Substitutions in a minibinder against a bacterial methyltransferase

The target was an S-adenosyl-L-methionine methyltransferase from Pseudomonadota: MTRLDSAIRRLTAQRDLLDWATSRISPQGLVLELGLGNGRTYDHLRSRLPGREIYVFERSPAAHPDCIPPDPYLLVGDVFEALPRFIERFGSGCAALVHTDIGSGDEEANRQLARRLAPLLENLLQPGGLLLADRAFELACCKDISSETGVAEGRYFVYRR

The starting design was a 75-residue minibinder: MYAEELREAVKELKEGAEVVDDGIIVLQVGGHVQRIWVVAPESLPPEKRRETIQNAVRVARAILERLREEERRAR

Here is the predicted structure of the unmutated complex.
Amino acid sequence: MTRLDSAIRRLTAQRDLLDWATSRISPQGLVLELGLGNGRTYDHLRSRLPGREIYVFERSPAAHPDCIPPDPYLLVGDVFEALPRFIERFGSGCAALVHTDIGSGDEEANRQLARRLAPLLENLLQPGGLLLADRAFELACCKDISSETGVAEGRYFVYRR
Amino acid sequence: MYAEELREAVKELKEGAEVVDDGIIVLQVGGHVQRIWVVAPESLPPEKRRETIQNAVRVARAILERLREEERRAR
Repeated sequence: MTRLDSAIRRLTAQRDLLDWATSRISPQGLVLELGLGNGRTYDHLRSRLPGREIYVFERSPAAHPDCIPPDPYLLVGDVFEALPRFIERFGSGCAALVHTDIGSGDEEANRQLARRLAPLLENLLQPGGLLLADRAFELACCKDISSETGVAEGRYFVYRR
Repeated sequence: MYAEELREAVKELKEGAEVVDDGIIVLQVGGHVQRIWVVAPESLPPEKRRETIQNAVRVARAILERLREEERRAR
């Protein structure tokens, strides 16, 4: 398998899981996108959830105007500063869907980041809410349901509160 | 101090941008409104706070340019 083939499989799994989740989330609750990057996944989310409020968290947004939606609630800053303040404003259990794609090439740093982020994610998710992640999380109050999706395996994880 | 630092940085955007409440930049052109919550609390180290504000202003400028373009095309 070439590096190009691996990238295509990863992106396909990501798209398929976004499609699976967005067709199933509760109409109640907020949608959070952790990380904007080049805007690819945000653009896909807004296309599947027309009219839904999506809150985008990004420390250093790339300023490509086509990927910045007409009225996102964009939160610029460190996620570890932003999420506690978001929870204070909107309450625990405010999110129906959280999507995070925060991995880097440093796997140990990614594990530490995930460990630190996990309690915030659990506090954000409403009962039955979904977390879509590019890596595994250790979540005390959520079940890994990745195998239940029927989507191509191995690249992304799905958790339900 | 945080709000003052953000307001100073936002001045370079001139027309269509203002800072409200707890560090929210409101961008408005015609009927279009967009909001950016700048999460740069005073408890952050000064250089990280400055970096966050600079990132927010950079994206705010790009959004303003897009909104102005859309307003022109809508006429």

In the starting model, the binder's third strand paired with the target strand at Leu74–Val76, and binder Trp37 lay against target Leu75, Arg85, Phe86 and Arg89. The binder's second helix covered target Val76 and the loop from Arg59 to Ile68. All structures and binding outcomes here were computed predictions, not experimental measurements. Each trial altered the parent, the best design up to that point, and was compared with it. All substitutions refer to the binder.

1. p.Asn55Thr/Arg66Leu ranked worse than the starting design. On the second helix, Asn55 had hydrogen-bonded to the backbone of target Arg59, and Arg66 to that of target Pro65 and Ile68. The shorter threonine and nonpolar leucine only grazed the loop, suggesting that the lost bonds contributed.

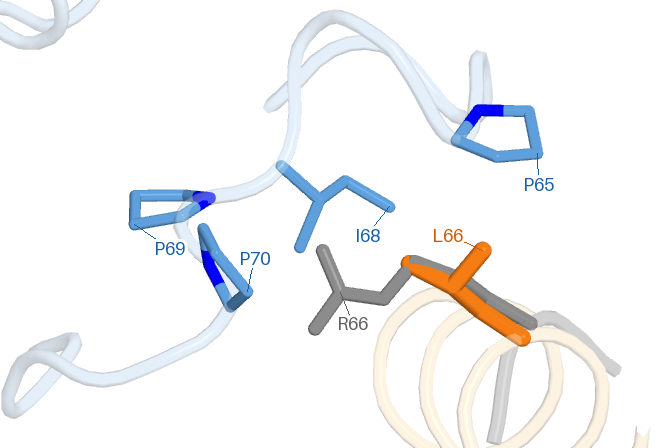
Binder p.Arg66Leu near target Pro65, Ile68, Pro69 and Pro70, with the old side chain gray, the new one orange and target residues blue. Each close-up shows one of several predicted models, with close polar atoms joined by dashes; the discussion ignores those that don't recur across predictions.

2. p.Glu51Arg/Ile63Val was disfavored by the calculation. Arg51 lost the faint contact that glutamate had made with target Arg59, possibly through charge repulsion, while Val63 still touched target Ile68. Binder Arg35 and Val59 both lost contact with target Leu74.

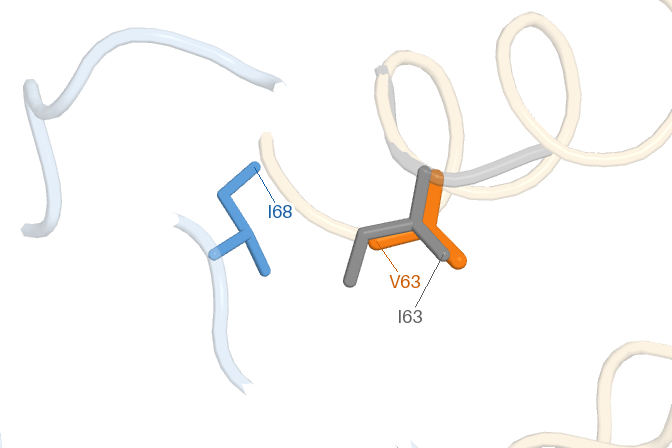
Binder p.Ile63Val beside target Ile68.

3. p.Gln34Asn/Ala56Met ranked far worse. No reliable complex was predicted. Gln34, on the third strand, had hydrogen-bonded to the backbone of target Pro69, and helical Ala56 had rested on target Val76. Asparagine may have been too short, or methionine too bulky.

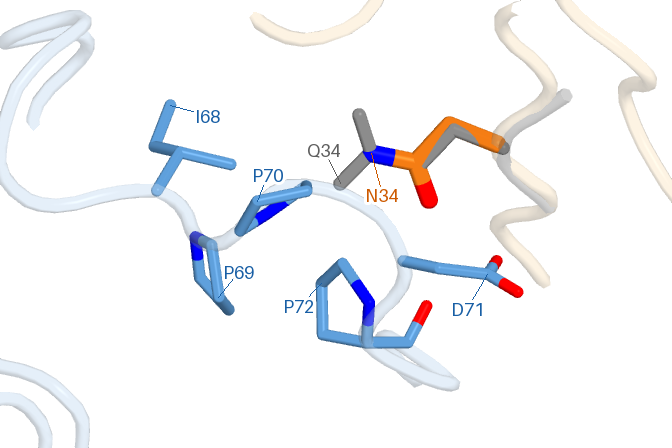
Binder p.Gln34Asn laid onto the parent's pose, beside target Ile68 to Pro72.

4. p.Asp22Glu/Arg66Lys weakened predicted binding. Loop position 22 had no lasting target contact in either form. Lys66 formed a salt bridge with target Asp66 but lacked arginine's bonds to the loop backbone. Binder Arg35 gained a salt bridge with target Asp71 while losing its strand pairing with Leu74.

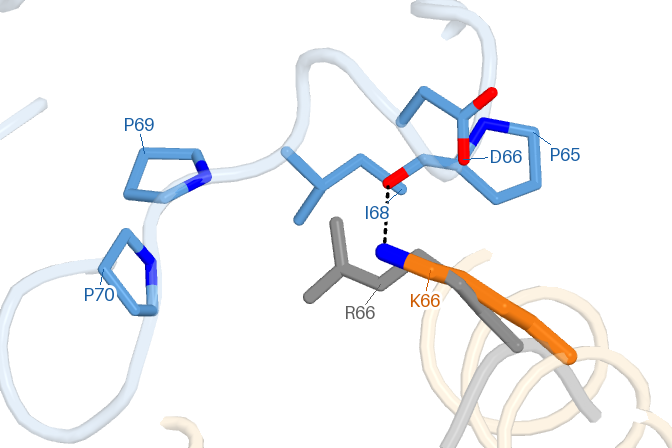
Binder p.Arg66Lys near target Pro65, Asp66 and Ile68 to Pro70.

5. With p.Asp22Glu/Asn55Asp, predicted binding was much weaker. Asp55 hydrogen-bonded to target Ser60 instead of the Arg59 backbone. Since Glu22 again made no steady contact, the likelier cause was the loss of asparagine's amide, which can donate a hydrogen bond to a backbone carbonyl where a carboxylate cannot.

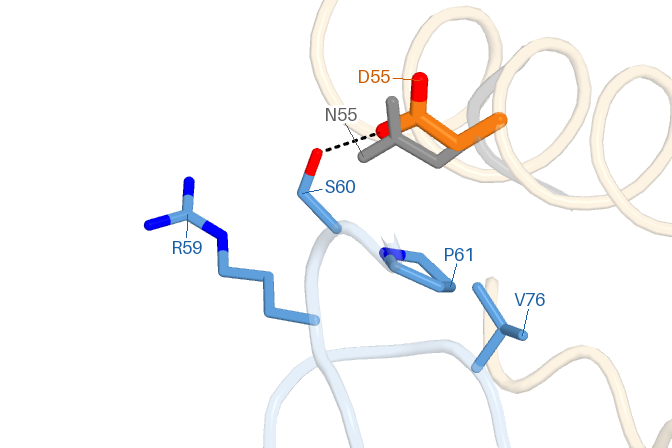
Binder p.Asn55Asp among target Arg59, Ser60, Pro61 and Val76.

6. p.Ile24Val/Asn55Gln ranked worse. Ile24, on the second strand, had only brushed target Tyr73 and Arg89, and valine fell out of contact. Gln55 still lay against target Ser60 but missed the Arg59 backbone, suggesting that the amide also needed the right reach.

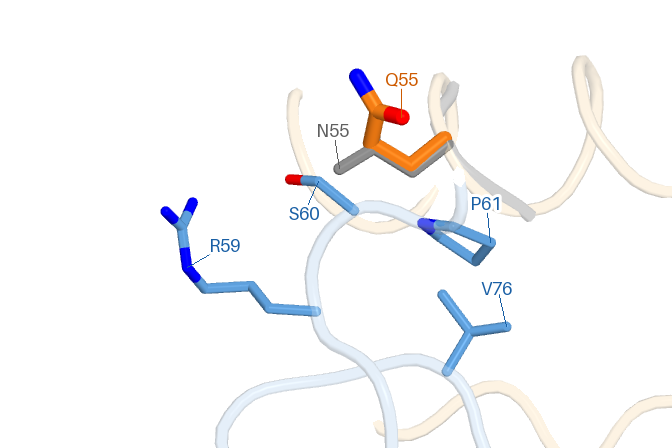
Binder p.Asn55Gln among target Arg59, Ser60, Pro61 and Val76.

7. The calculation strongly disfavored p.Thr52Ser/Ala62Tyr. The binder could not be placed with confidence. In the parent's second helix, Thr52 had touched target Val76 and Ala62 had touched target Ala63. Losing threonine's methyl group or crowding the loop with a ring could each have been responsible.

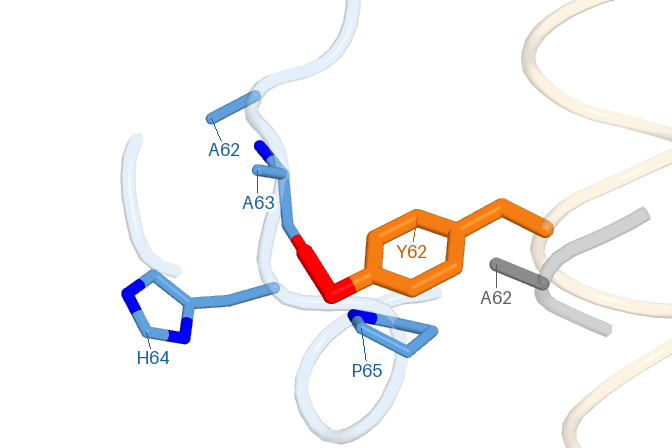
Binder p.Ala62Tyr beside target Ala62 to Pro65.

8. p.Trp37Gln/Val39Lys ranked far worse. Its binding mode was unresolved. Both original residues had paired with the target strand through their backbones, with Trp37 covering target Leu75 and Phe86, and Val39 contacting target Val76, Glu81 and Ala82. Flexible polar side chains probably replaced this nonpolar packing poorly.

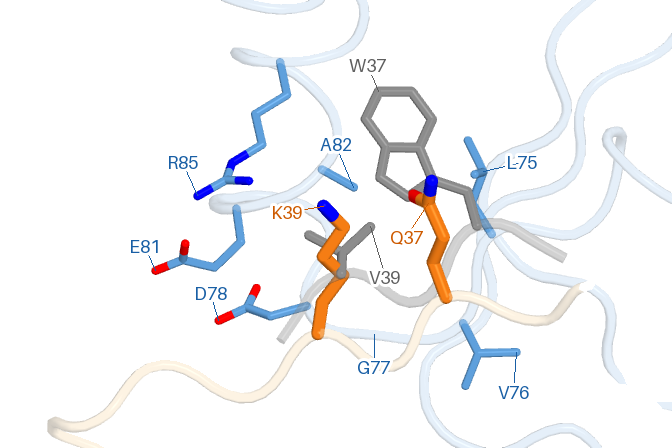
Binder p.Trp37Gln/Val39Lys near target Leu75 to Asp78, Glu81, Ala82 and Arg85.

9. p.Asp22Tyr/Val39Tyr greatly weakened predicted binding. No dependable pose emerged. Asp22 had been outside the interface, so suspicion fell on position 39, just past the third strand, where a ring may not have fitted between the target's strand and helix.

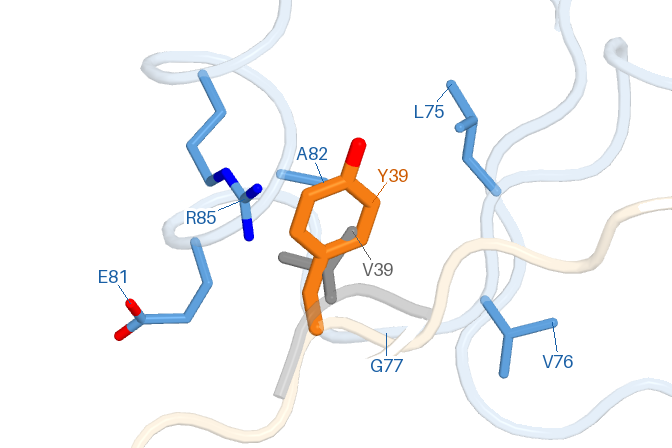
Binder p.Val39Tyr near target Leu75 to Gly77, Glu81, Ala82 and Arg85.

10. p.Val39Phe/Ile63Trp was heavily disfavored. Phe39 kept the backbone bond to target Val76, but its packing moved from Val76 and Glu81 toward Leu75 and Arg85. Trp63 lost isoleucine's contact with target Ile68, and binder Arg66 lost its bonds to the loop. The added bulk may have unseated the helix.

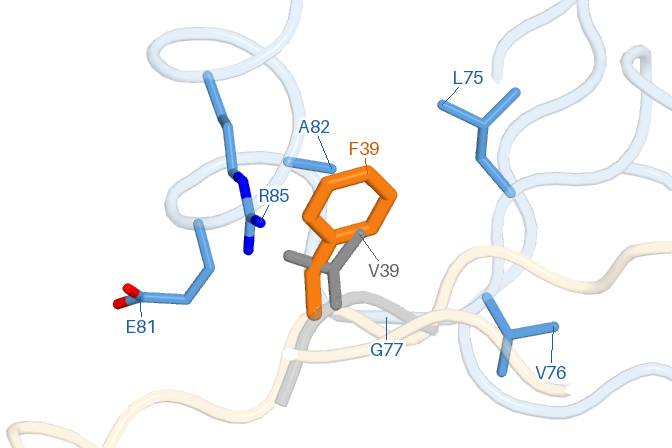
Binder p.Val39Phe near target Leu75 to Gly77, Glu81, Ala82 and Arg85.

11. p.Gln34Arg/Arg66Met left the ranking essentially unchanged. Both positions lost their hydrogen bonds to the target backbone, but Arg34 still touched target Pro70 and Met66 lay against target Pro65 and Asp66. A new salt bridge from binder Arg35 to target Asp71 may have compensated. The bonds from position 66 thus appeared dispensable in this combination.

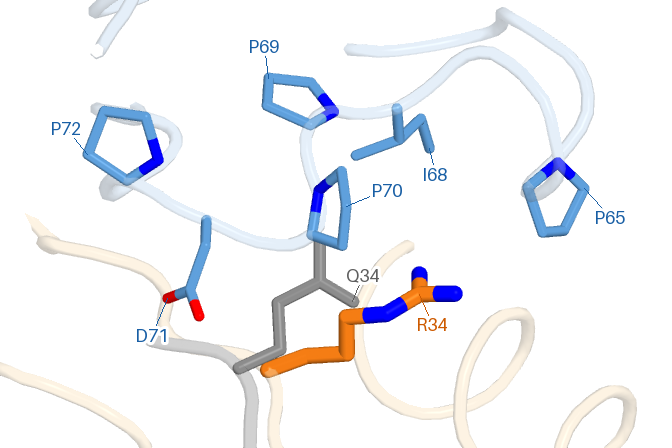
Binder p.Gln34Arg near target Pro65 and Ile68 to Pro72.

12. p.Leu44Gln/Lys48Ala ranked about level with the parent. At loop position 44, glutamine touched target Glu81 as leucine had, consistent with a tolerant site. Neither lysine nor alanine at helix position 48 engaged the target steadily.

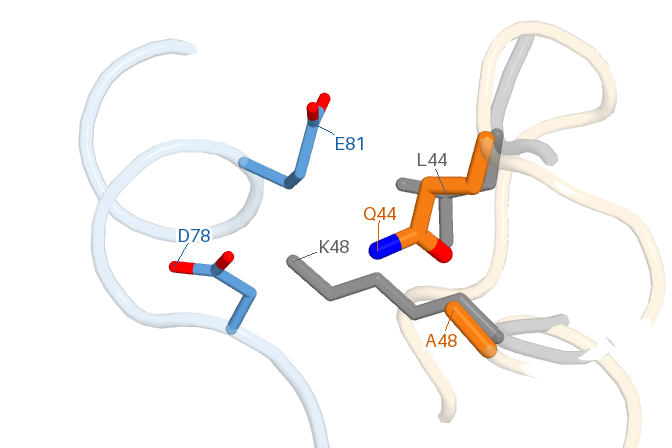
Binder p.Leu44Gln/Lys48Ala near target Asp78 and Glu81.

13. p.Gln34Lys/Lys48Tyr was favored by the calculation. Lys34 gave up glutamine's contacts with target Pro69 and Pro70 and lay against the acidic Asp71. Tyr48 brought an idle position into the interface, packing against and hydrogen-bonding to target Arg59 and Asp78, and binder Thr52 also bonded to Arg59. The individual contributions could not be separated. This design replaced the starting one as the parent.

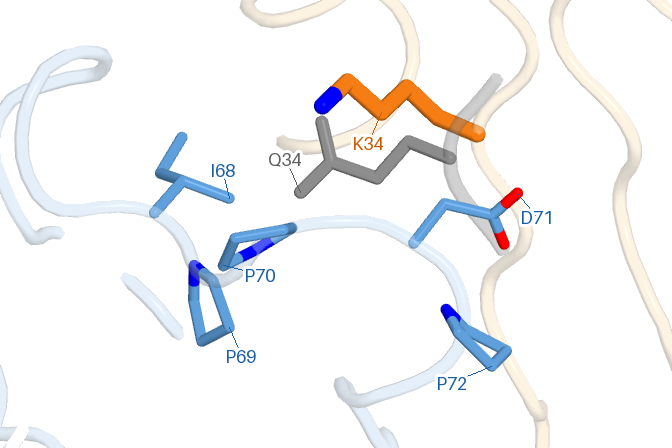
Binder p.Gln34Lys beside target Ile68 to Pro72.

14. p.Val39Leu/Arg66Glu ranked far below the new parent. The complex could not be modelled reliably. Val39 had contacted target Glu81, Ala82 and Arg85, where even leucine may have been too large. Arg66 had formed a salt bridge with target Asp66 in this parent, so glutamate may instead have been repelled.

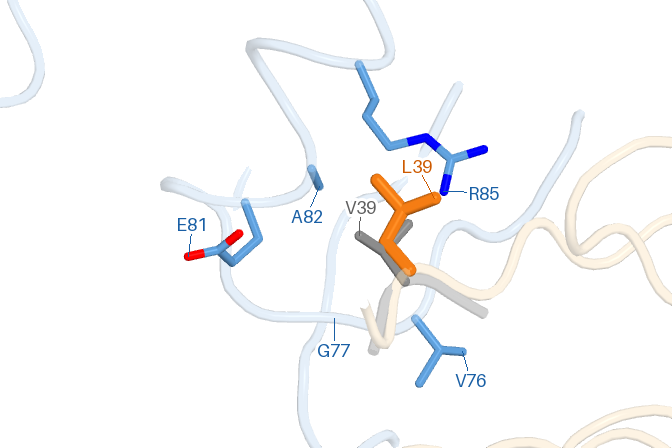
Binder p.Val39Leu near target Val76, Gly77, Glu81, Ala82 and Arg85.

15. For p.Tyr48Glu/Ile63Gly, predicted binding fell sharply. Glu48 exchanged tyrosine's contacts for a salt bridge with target Arg59, at the price of lying near the like-charged Asp78. Gly63 no longer reached target Ile68 and may have destabilized the helix. Binder Ile36 also lost its packing against target Leu74 and Val76.

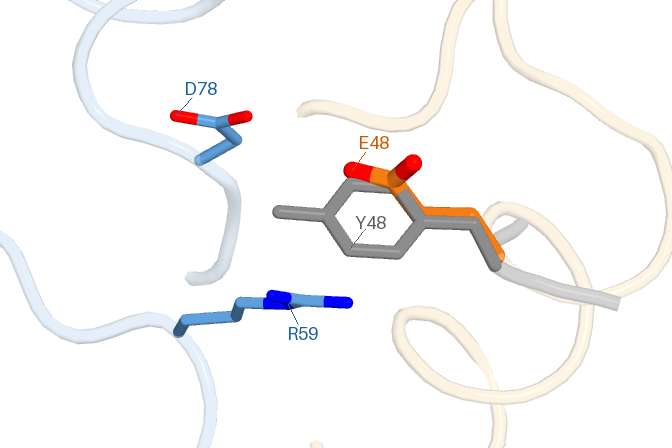
Binder p.Tyr48Glu beside target Arg59 and Asp78.

16. p.Lys34Tyr/Tyr48Glu ranked better. Where lysine had only touched target Asp71, Tyr34 hydrogen-bonded to the backbone of Pro69 and Asp71 and packed against Asp71 and Pro72. Binder Arg58 gained a hydrogen bond to target Ser60. Glu48 lost tyrosine's contacts and remained near target Asp78, so Tyr34 was the more plausible source of the gain. The result also suggested that Gly63 had contributed to the drop in trial 15. Both substitutions were retained.

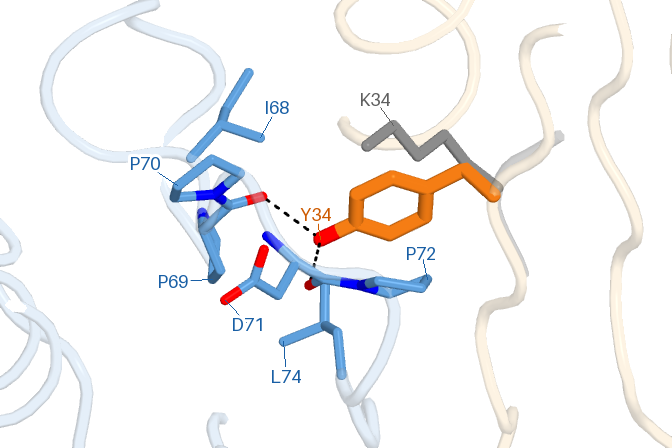
Binder p.Lys34Tyr near target Ile68 to Pro72 and Leu74.

The best design overall came from trial 16. It differed from the start by p.Gln34Tyr/Lys48Glu, ranked far better, and had a confidently predicted interface.

Final sequence: MYAEELREAVKELKEGAEVVDDGIIVLQVGGHVYRIWVVAPESLPPEERRETIQNAVRVARAILERLREEERRAR

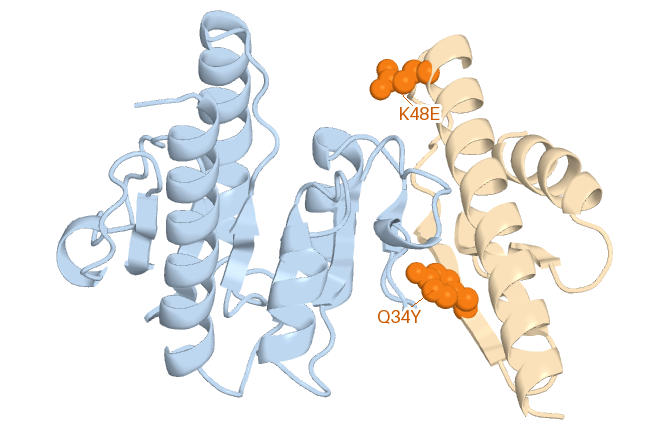
The final complex, with the target pale blue, the binder pale orange and side chains differing from the start as orange spheres.

Because substitutions were always paired, preferences at single positions remained inferences. The predictions favored a binder strand paired with target Leu74–Val76, with nonpolar Ile36 against target Leu74 and Val76, aromatic Trp37 over target Leu75 and Phe86, and compact Val39 against target Ala82. At binder position 34 they favored tyrosine, whose ring and hydrogen bonds suited the target's Pro69–Pro72 loop.

Along the binder helix, the calculation favored keeping Asn55 as a short amide donor to the target Arg59 backbone, compact Thr52 and Ala56 over target Val76, small Ala62 against the target loop, and aliphatic Val59 and Ile63 on target Ile68. Arg66 was retained, although methionine was tolerated in one pairing. Binder positions 44 and 48 appeared permissive, and Glu48 was not shown to be beneficial itself. The predictions argued against larger side chains at binder position 39, any tested replacement of Asn55 or Ile63, added bulk at 56 or 62, a polar substitute for Trp37, and a negative charge at 66 near target Asp66.